The target was an ADF-H domain-containing protein from Percomorphaceae, possibly a single domain of it, and the binder was a 125-residue nanobody.

Target sequence: MTSGVKVADEVKDIYNLMKVVKTDADEKERIRLVILKIDGDIQVEKLYRAKDLDGIDDFFKFVMSLLPENECRYYLYDCHFVNQESKKEELVFMTWCPDNAQIKARMTYSSSKSALSKVFVGIKHDMQLNDPAENNRECFAEKLEKGGKKVQSLEGVPLRG

Starting design: EVQLVESGGGLVQAGGSLRLFCAASGFTFIYHIMAWLRQAPGKRREWVAYIRPFGSAKYADSVRDRFTISRDNAKNTVSLQMNSLKPEDTAIYFCAAIDFIYSSGRIREESFQHWGQGTQVTVSS

The predicted pose of the binder on its target:
């Protein structure tokens, strides 16, 4: 189902930039999280660069804290984790549509998702999130694994198990 | 230190062509929208063209189809190819930059964070 909602040009620029891993002198400018909302078009609501995260002890918990109880959002998350194979830095597209959000909003975000999927070509992870009870390290790690290599730590914090 | 250094200005006859060049250093080039603005004698500075990090460009109506902005992200350079020049194109041309994360609000002259010194373009009749 497609709503016809368009994606703002800056979202396309952001994805292209995040997709190209740059490890030179710009580590502090690295985009770690983008929050997107529908307001006419799908557009950027908030963006966090590595330098914006000074003083945050656990970036994963911080990301989870930005999922509002009663509103829908999309997220582009530069997720850093370690699995059995190696250290990974992989982009995660998250659609957050909690049960407490207005029904019209949930329908709009669900039907508009395909517009972003067409922009986010080649993205490693596409996650549907609806339940706050699953917004924890263990559940998120399972989604990253997709039945493959076990995740050992997420954002520098080991998993219990 | 941030630097934007323009070159390529000069005197040219009406109908002629000129290519302006801007070399950037001291900031993360690919995170910026790059622009050319110009200021004619006795007039306010006006926007000419801008180019987004991955090549999407926009032009002022007065220069559309005559000017082409381009960028080279590997070399941190921006250029402005100016064809079919008219006497009213006479101005000081400035290279400028703004972080592409700039909000959806209007891009205004005061929004640009970095500026070059400008290069004079004079078009004779």
């Amino acid at each position: 189902m497609t709503s016809g909602v368009k994606v703002a040009d800056e979202v396309k620029d952001i994805y292209n930039l995040m997709k190209v891993v740059k490890t030179d002198a710009d580590e502090k400018e690295r985009i770690r999280l983008v929050i997107l909302k529908i307001d006419g078009d799908i557009q950027v609501e908030k963006l966090y660069r590595a330098k914006d995260l000074d003083g945050i002890d656990d970036f994963f918990k911080f990301v989870m804290s930005l999922l509002p109880e009663n509103e829908c959002r999309y997220y582009l998350y530069d997720c850093h984790f370690v699995n059995q194979e190696s250290k990974k830095e992989e982009l995660v597209f998250m659609t957050w549509c909690p049960d407490n959000a207005q029904i019209k909003a949930r329908m709009t975000y669900s039907s508009s998702k395909s517009a972003l999927s067409k922009v986010f070509v080649g993205i490693k992870h596409d996650m549907q999130l609806n339940d706050p009870a699953e917004n924890n390290r263990e559940c998120f790690a399972e989604k990253l694994e997709k039945g493959g290599k076990k995740v050992q730590s997420l954002e520098g914090v080991p998993l219990r198990g | 230190e941030v630097q934007l250094v323009e070159s390529g200005g000069g005197l040219v006859q009406a109908g002629g062509s000129l290519r302006l060049f801007c070399a950037a250093s001291g900031f993360t080039f690919i995170y910026h929208i790059m622009a050319w603005l110009r200021q004619a004698p006795g007039k306010r500075r006006e926007w000419v063209a801008y180019i987004r990090p991955f090549g999407s460009a926009k032009y002022a109506d007065s220069v559309r189809d005559r000017f082409t902005i381009s960028r080279d992200n590997a070399k941190n350079t921006v250029s402005l190819q100016m064809n079919s020049l008219k006497p009213e194109d006479t101005a000081i041309y400035f290279c400028a930059a703004i972080d592409f994360i700039y909000s959806s609000g209007r891009i205004r002259e005061e929004s640009f964070q970095h500026w070059g010194q400008g290069t004079q373009v004079t078009v004779s009749s």

All structures and effects on binding were computed predictions, not measurements. Numbering ran sequentially along each chain, without an antibody scheme.

The starting design sat across a helix and neighbouring strands of the target. Binder I30 and Y31 (CDR1), F54 (CDR2) and F100 (CDR3) gathered around target L17 on the helix. Binder Y31 also lay against target E29 and hydrogen-bonded to its backbone, while F54 reached target N16 and F100 reached target I14. Binder I101 rested on target L47 in a strand. Salt bridges joined binder R52 to target D13 and binder D99 to target R49. Each substitution was made in the best design so far, called the parent.

## Trial 1: D99E

With D99E in CDR3, the predicted association with the target deteriorated. The aspartate had paired with target R49, whereas the glutamate variant could not be placed with confidence. Since the charge was unchanged, the extra methylene may have spoiled the geometry of the salt bridge. The starting design remained the parent.

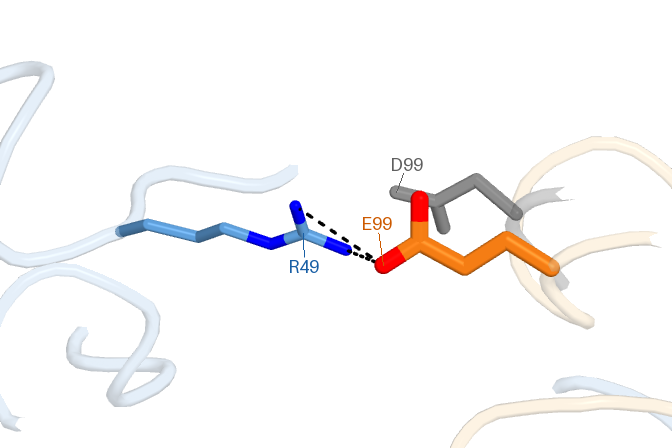
D99E beside target R49, with the old side chain in gray, the new one in orange and the target residue in blue. Here and below, any dashes link polar atoms that lie close in one sampled model; some don't hold up in repeat predictions, and the text doesn't count them.

## Trial 2: S104H

S104H in CDR3 seemed inconsequential for modelled binding. Neither serine nor histidine kept a stable contact with the target, so the larger ring apparently had nothing to engage in this design. The substitution was not kept.

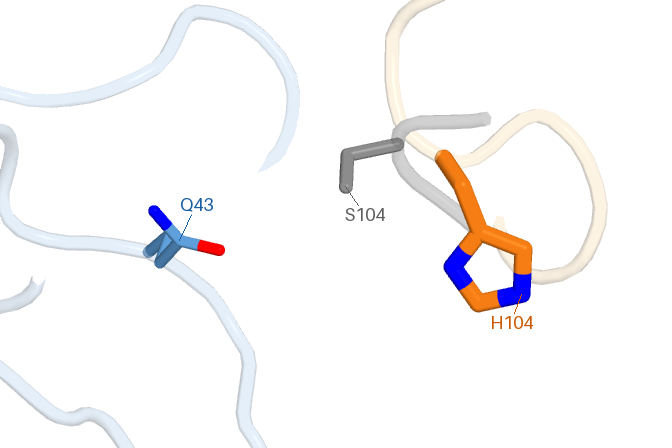
S104H, shown with target Q43.

## Trial 3: S104G

When we introduced S104G, predicted binding stayed about level. Glycine, like serine, formed no lasting contact, and losing the hydroxyl while freeing the backbone had no evident cost. The parent was unchanged.

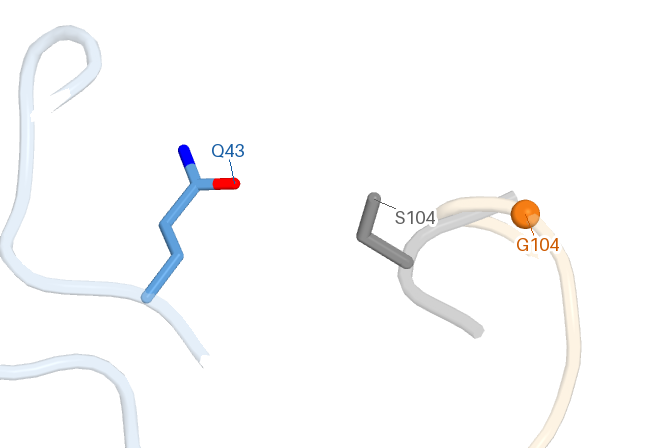
S104G, shown with target Q43.

## Trial 4: T28G

With T28G in CDR1, the binder was expected to bind about as tightly. Threonine only grazed target D26 in a loop, and glycine did the same, which suggested that the side chain contributed little here. T28 stayed.

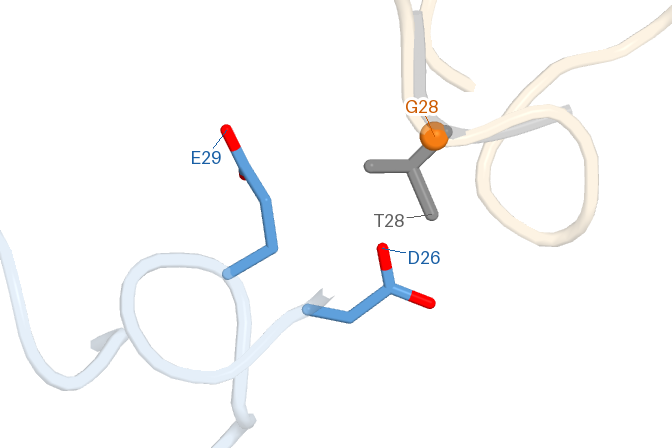
T28G near target D26 and E29.

## Trial 5: I101Y

With I101Y in CDR3, the predicted association improved. Tyrosine rested on target L47 as isoleucine had, and neighbouring binder F100 gained contacts with target I31 and L47. The broad ring may have seated CDR3 better against the strand. This variant became the parent.

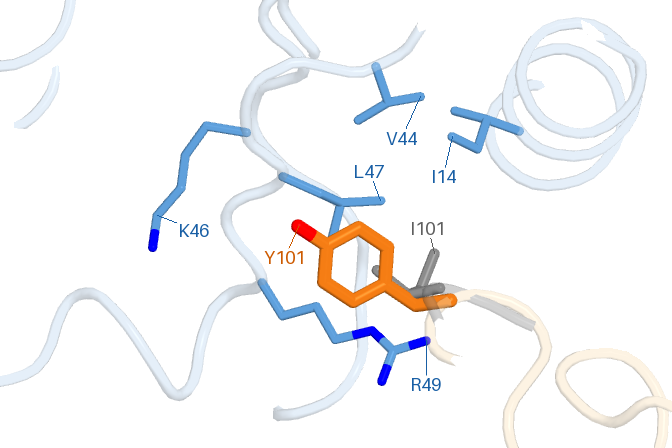
I101Y with target I14, V44, K46, L47 and R49.

## Trial 6: D99E

Placed in the new parent, D99E seemed strongly unfavorable to predicted binding. The aspartate had bridged to target R49 while lying near the like charge of target E29. Glutamate again left no reliable binding arrangement. A longer acid might have overshot the arginine or come closer to the repelling charge. D99 was retained.

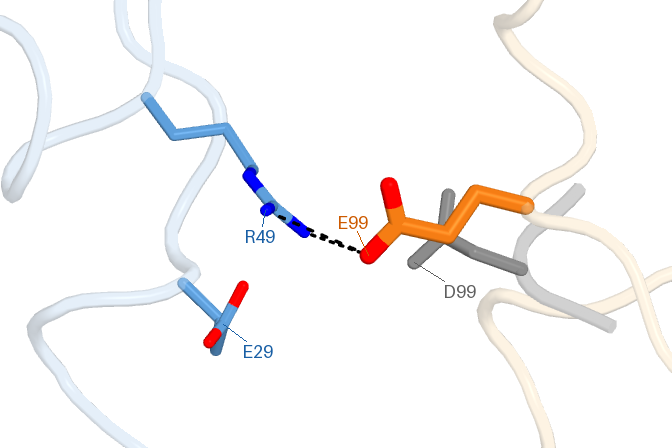
D99E with target E29 and R49.

## Trial 7: Y101V

Introducing Y101V gave looser predicted binding. Tyrosine had covered target L47, and with valine the binder's placement became uncertain. Both isoleucine and valine had now fared worse than tyrosine, suggesting that this strand surface suited a broad ring better than a compact, branched side chain. Y101 stayed.

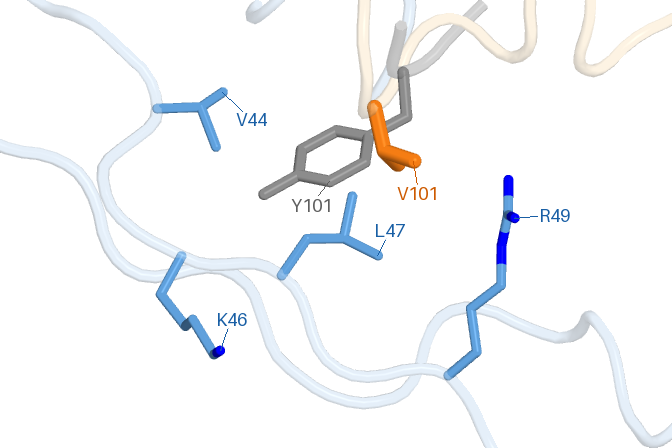
Y101V with target V44, K46, L47 and R49.

## Trial 8: I30W

With I30W in CDR1, the binder was expected to bind far less tightly. Isoleucine had leaned on target L17, but the tryptophan variant yielded no trustworthy complex. Several binder side chains shared that leucine, so an indole may have been too bulky to fit among them. The parent kept I30.

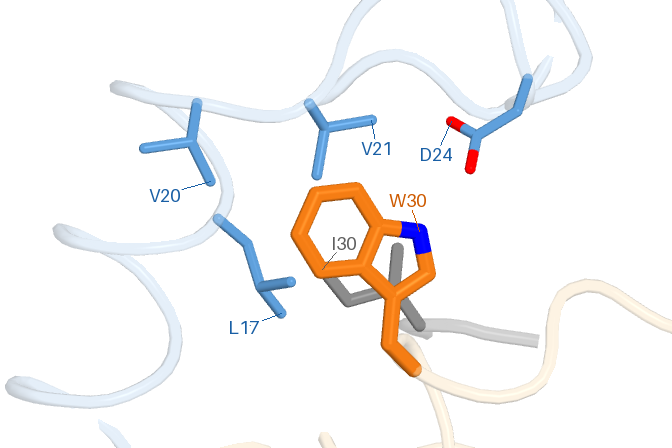
I30W with target L17, V20, V21 and D24.

## Trial 9: Y31A

With Y31A in CDR1, the modelled association deteriorated sharply. Tyrosine had spanned target L17 and E29, and the alanine variant could not be positioned reliably. A lone methyl group probably left too much of that surface uncovered. The substitution was discarded.

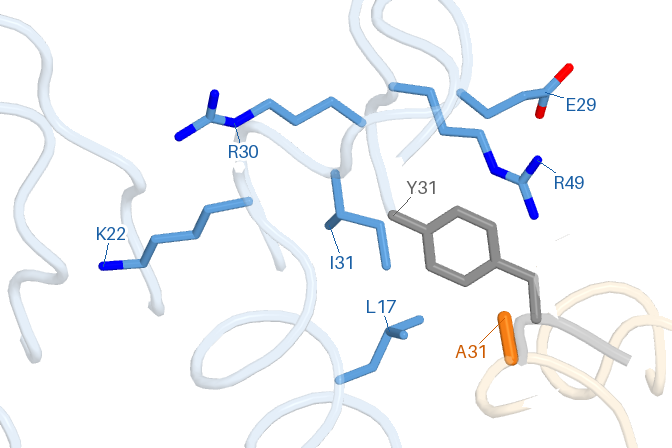
Y31A with target L17, E29, I31 and R49 among the residues drawn.

## Trial 10: R52N

R52N in CDR2 appeared highly unfavorable to computed binding. Arginine had both lain against target D13 and formed a salt bridge with it. No dependable pose emerged with asparagine, which is shorter and neutral and presumably could replace neither the reach nor the charge. R52 stayed.

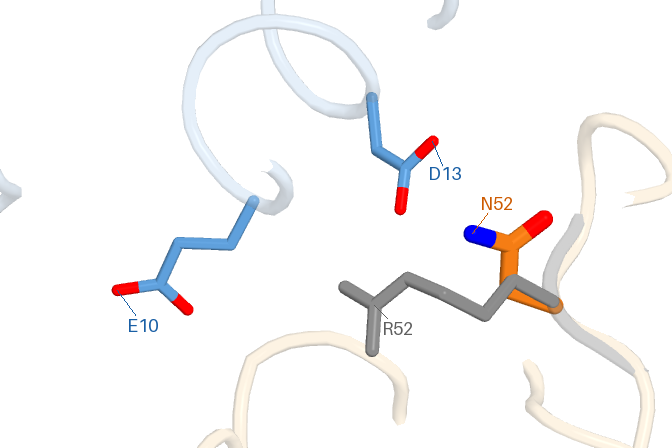
R52N, with the variant laid onto the parent's pose, near target E10 and D13.

## Trial 11: F100V

When we introduced F100V in CDR3, predicted binding became much tighter. Phenylalanine had touched target I14, L17, I31 and L47, whereas valine touched only target D13. Elsewhere, binder I30 gained target V21, and binder Y31 came against target R49 and recovered the hydrogen bond to the target E29 backbone seen in the starting design.

The large ring may have propped the surfaces apart, so that a smaller hydrophobe let CDR1 settle closer. Judging position 100 by its own contacts alone would have been misleading. This variant became the parent.

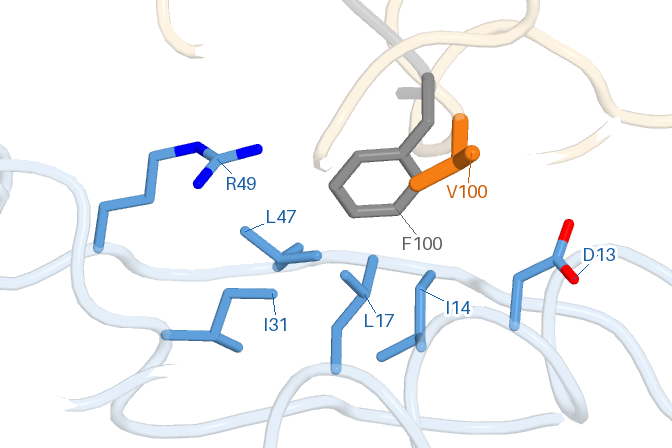
F100V with target D13, I14, L17, I31, L47 and R49.

## Trial 12: S104H

With S104H in this parent, the binder was expected to bind far more tightly. Serine had merely brushed target E10. Histidine lay against target E10 and Q43 and hydrogen-bonded to both, linking helix and strand with a ring that can both donate and accept. Binder T28 also gained a hydrogen bond to target D26, and binder V100 reached target I14.

The same substitution had made little difference in trial 2. I101Y, F100V or the two together had probably brought position 104 within reach of its partners. H104 was carried forward into the new parent.

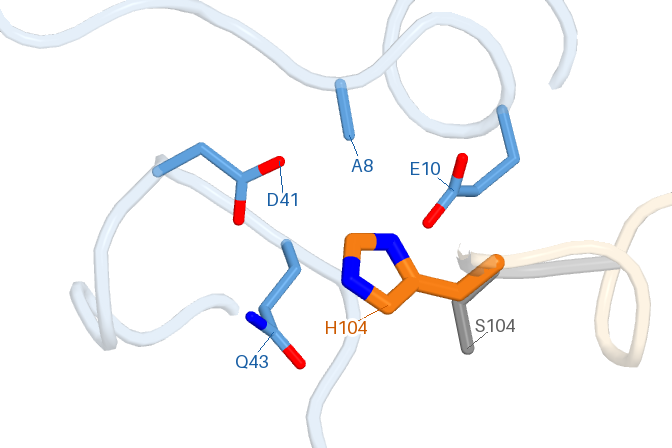
S104H with target A8, E10, D41 and Q43.

## Trial 13: H104Y

With H104Y, the predicted association deteriorated greatly. Tyrosine still touched target E10, but lost the contact with target Q43 and the hydrogen bonds to both. Binder Y31 also lost target I31 and R49, and binder V100 lost target I14. The site seemed to depend on the size and polar geometry of histidine, which the longer ring could not reproduce. H104 stayed.

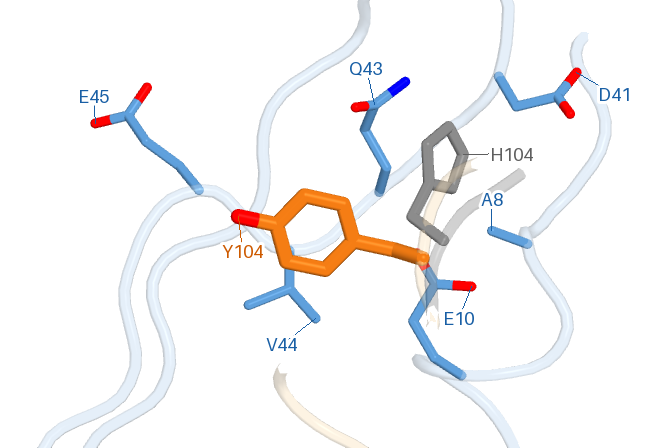
H104Y with target A8, E10, D41, Q43, V44 and E45.

## Trial 14: Y31M

Y31M, placed in the parent, seemed unfavorable to modelled binding. Methionine preserved the contacts with target L17, E29 and I31, but gave up target R49 and the hydrogen bond to the E29 backbone. A flexible hydrophobe could apparently do only part of the work of a ring bearing a hydroxyl. Y31 was retained.

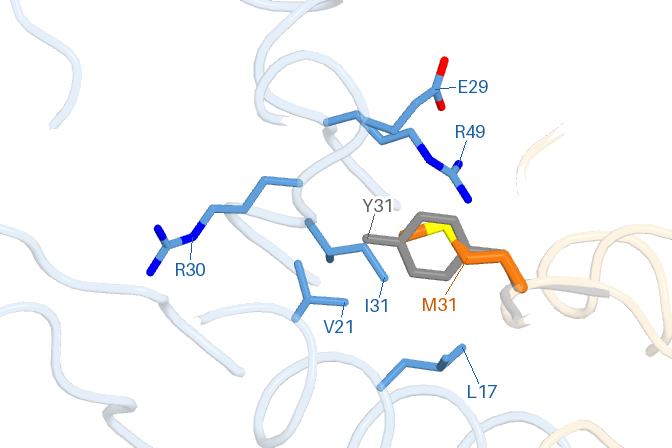
Y31M with target L17, V21, E29, R30, I31 and R49.

## Trial 15: R52W

Introducing R52W gave much looser predicted binding. Arginine had stretched along target D9 and D13, pairing its charge with D13, and the tryptophan variant found no convincing placement. A small neutral residue and a large one had now both fared poorly, pointing to a need for positive charge on a flexible arm at this acidic stretch of helix. The parent was unchanged.

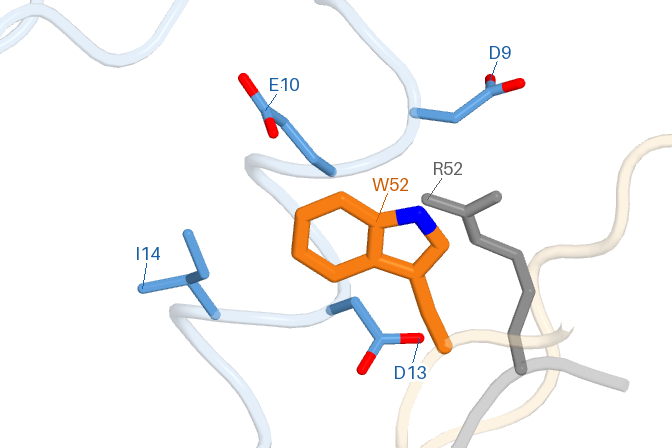
R52W with target D9, E10, D13 and I14.

## Trial 16: T28S

With T28S, the binder was expected to bind about as tightly as the parent. Serine, which also bears a hydroxyl, kept the hydrogen bond to target D26 and added a contact with target E29, while binder P53 gained target L17. These extra contacts brought no clear benefit, for reasons that were not evident. T28 stayed.

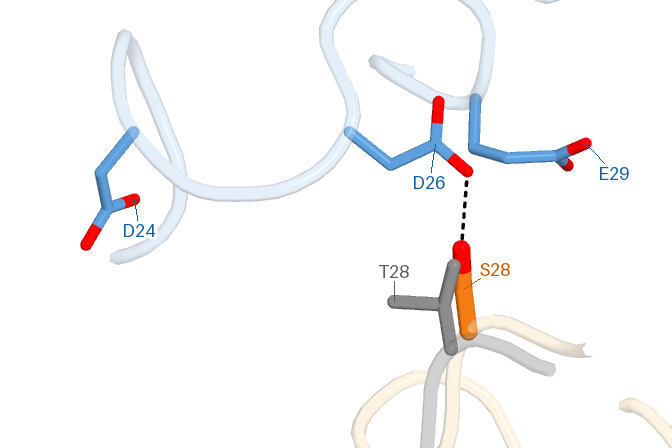
T28S with target D24, D26 and E29.

## Final design

The best design carried I101Y, F100V and S104H. It was predicted to bind far better than the starting design, and its interface was modelled with confidence.

Final sequence: EVQLVESGGGLVQAGGSLRLFCAASGFTFIYHIMAWLRQAPGKRREWVAYIRPFGSAKYADSVRDRFTISRDNAKNTVSLQMNSLKPEDTAIYFCAAIDVYYSHGRIREESFQHWGQGTQVTVSS

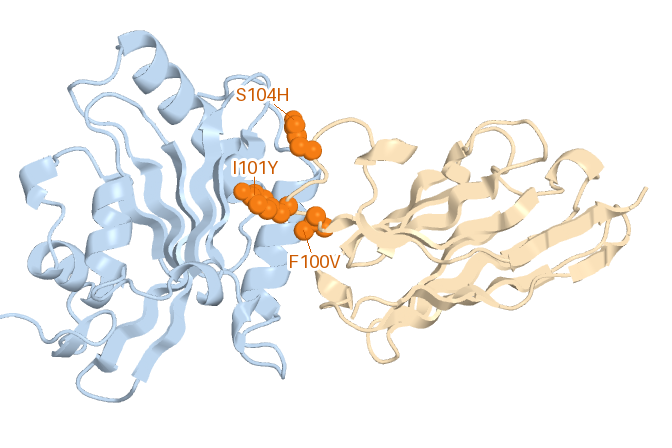
The whole final complex, with the target in pale blue, the binder in pale orange and the side chains changed by F100V, I101Y and S104H as orange spheres.

## What the predictions favored

The predictions favored a hydrophobic collar around target L17, formed by binder I30, Y31 and F54. Position 30 preferred isoleucine, which also reached target V21, to bulky tryptophan. Position 31 did best with tyrosine, which combined broad packing with a hydrogen bond to the target E29 backbone. Binder F54 also covered target N16 and V20, but was never varied.

Around this core, the favored binder kept arginine at 52 against target D13 and the short acid aspartate at 99 against target R49. In CDR3 it had a small hydrophobe at 100 against target D13 and I14, and an aromatic ring at 101 across target V44, K46 and L47. Histidine at 104 bridged target E10 and Q43, though it helped only in the parent already changed at 100 and 101. Binder position 28 tolerated both smaller residues tried.

The changes to avoid in the binder were added bulk at 30, loss of the tyrosine at 31, a neutral residue at 52, a longer acid at 99, a return to phenylalanine at 100, a compact aliphatic side chain at 101 and tyrosine at 104.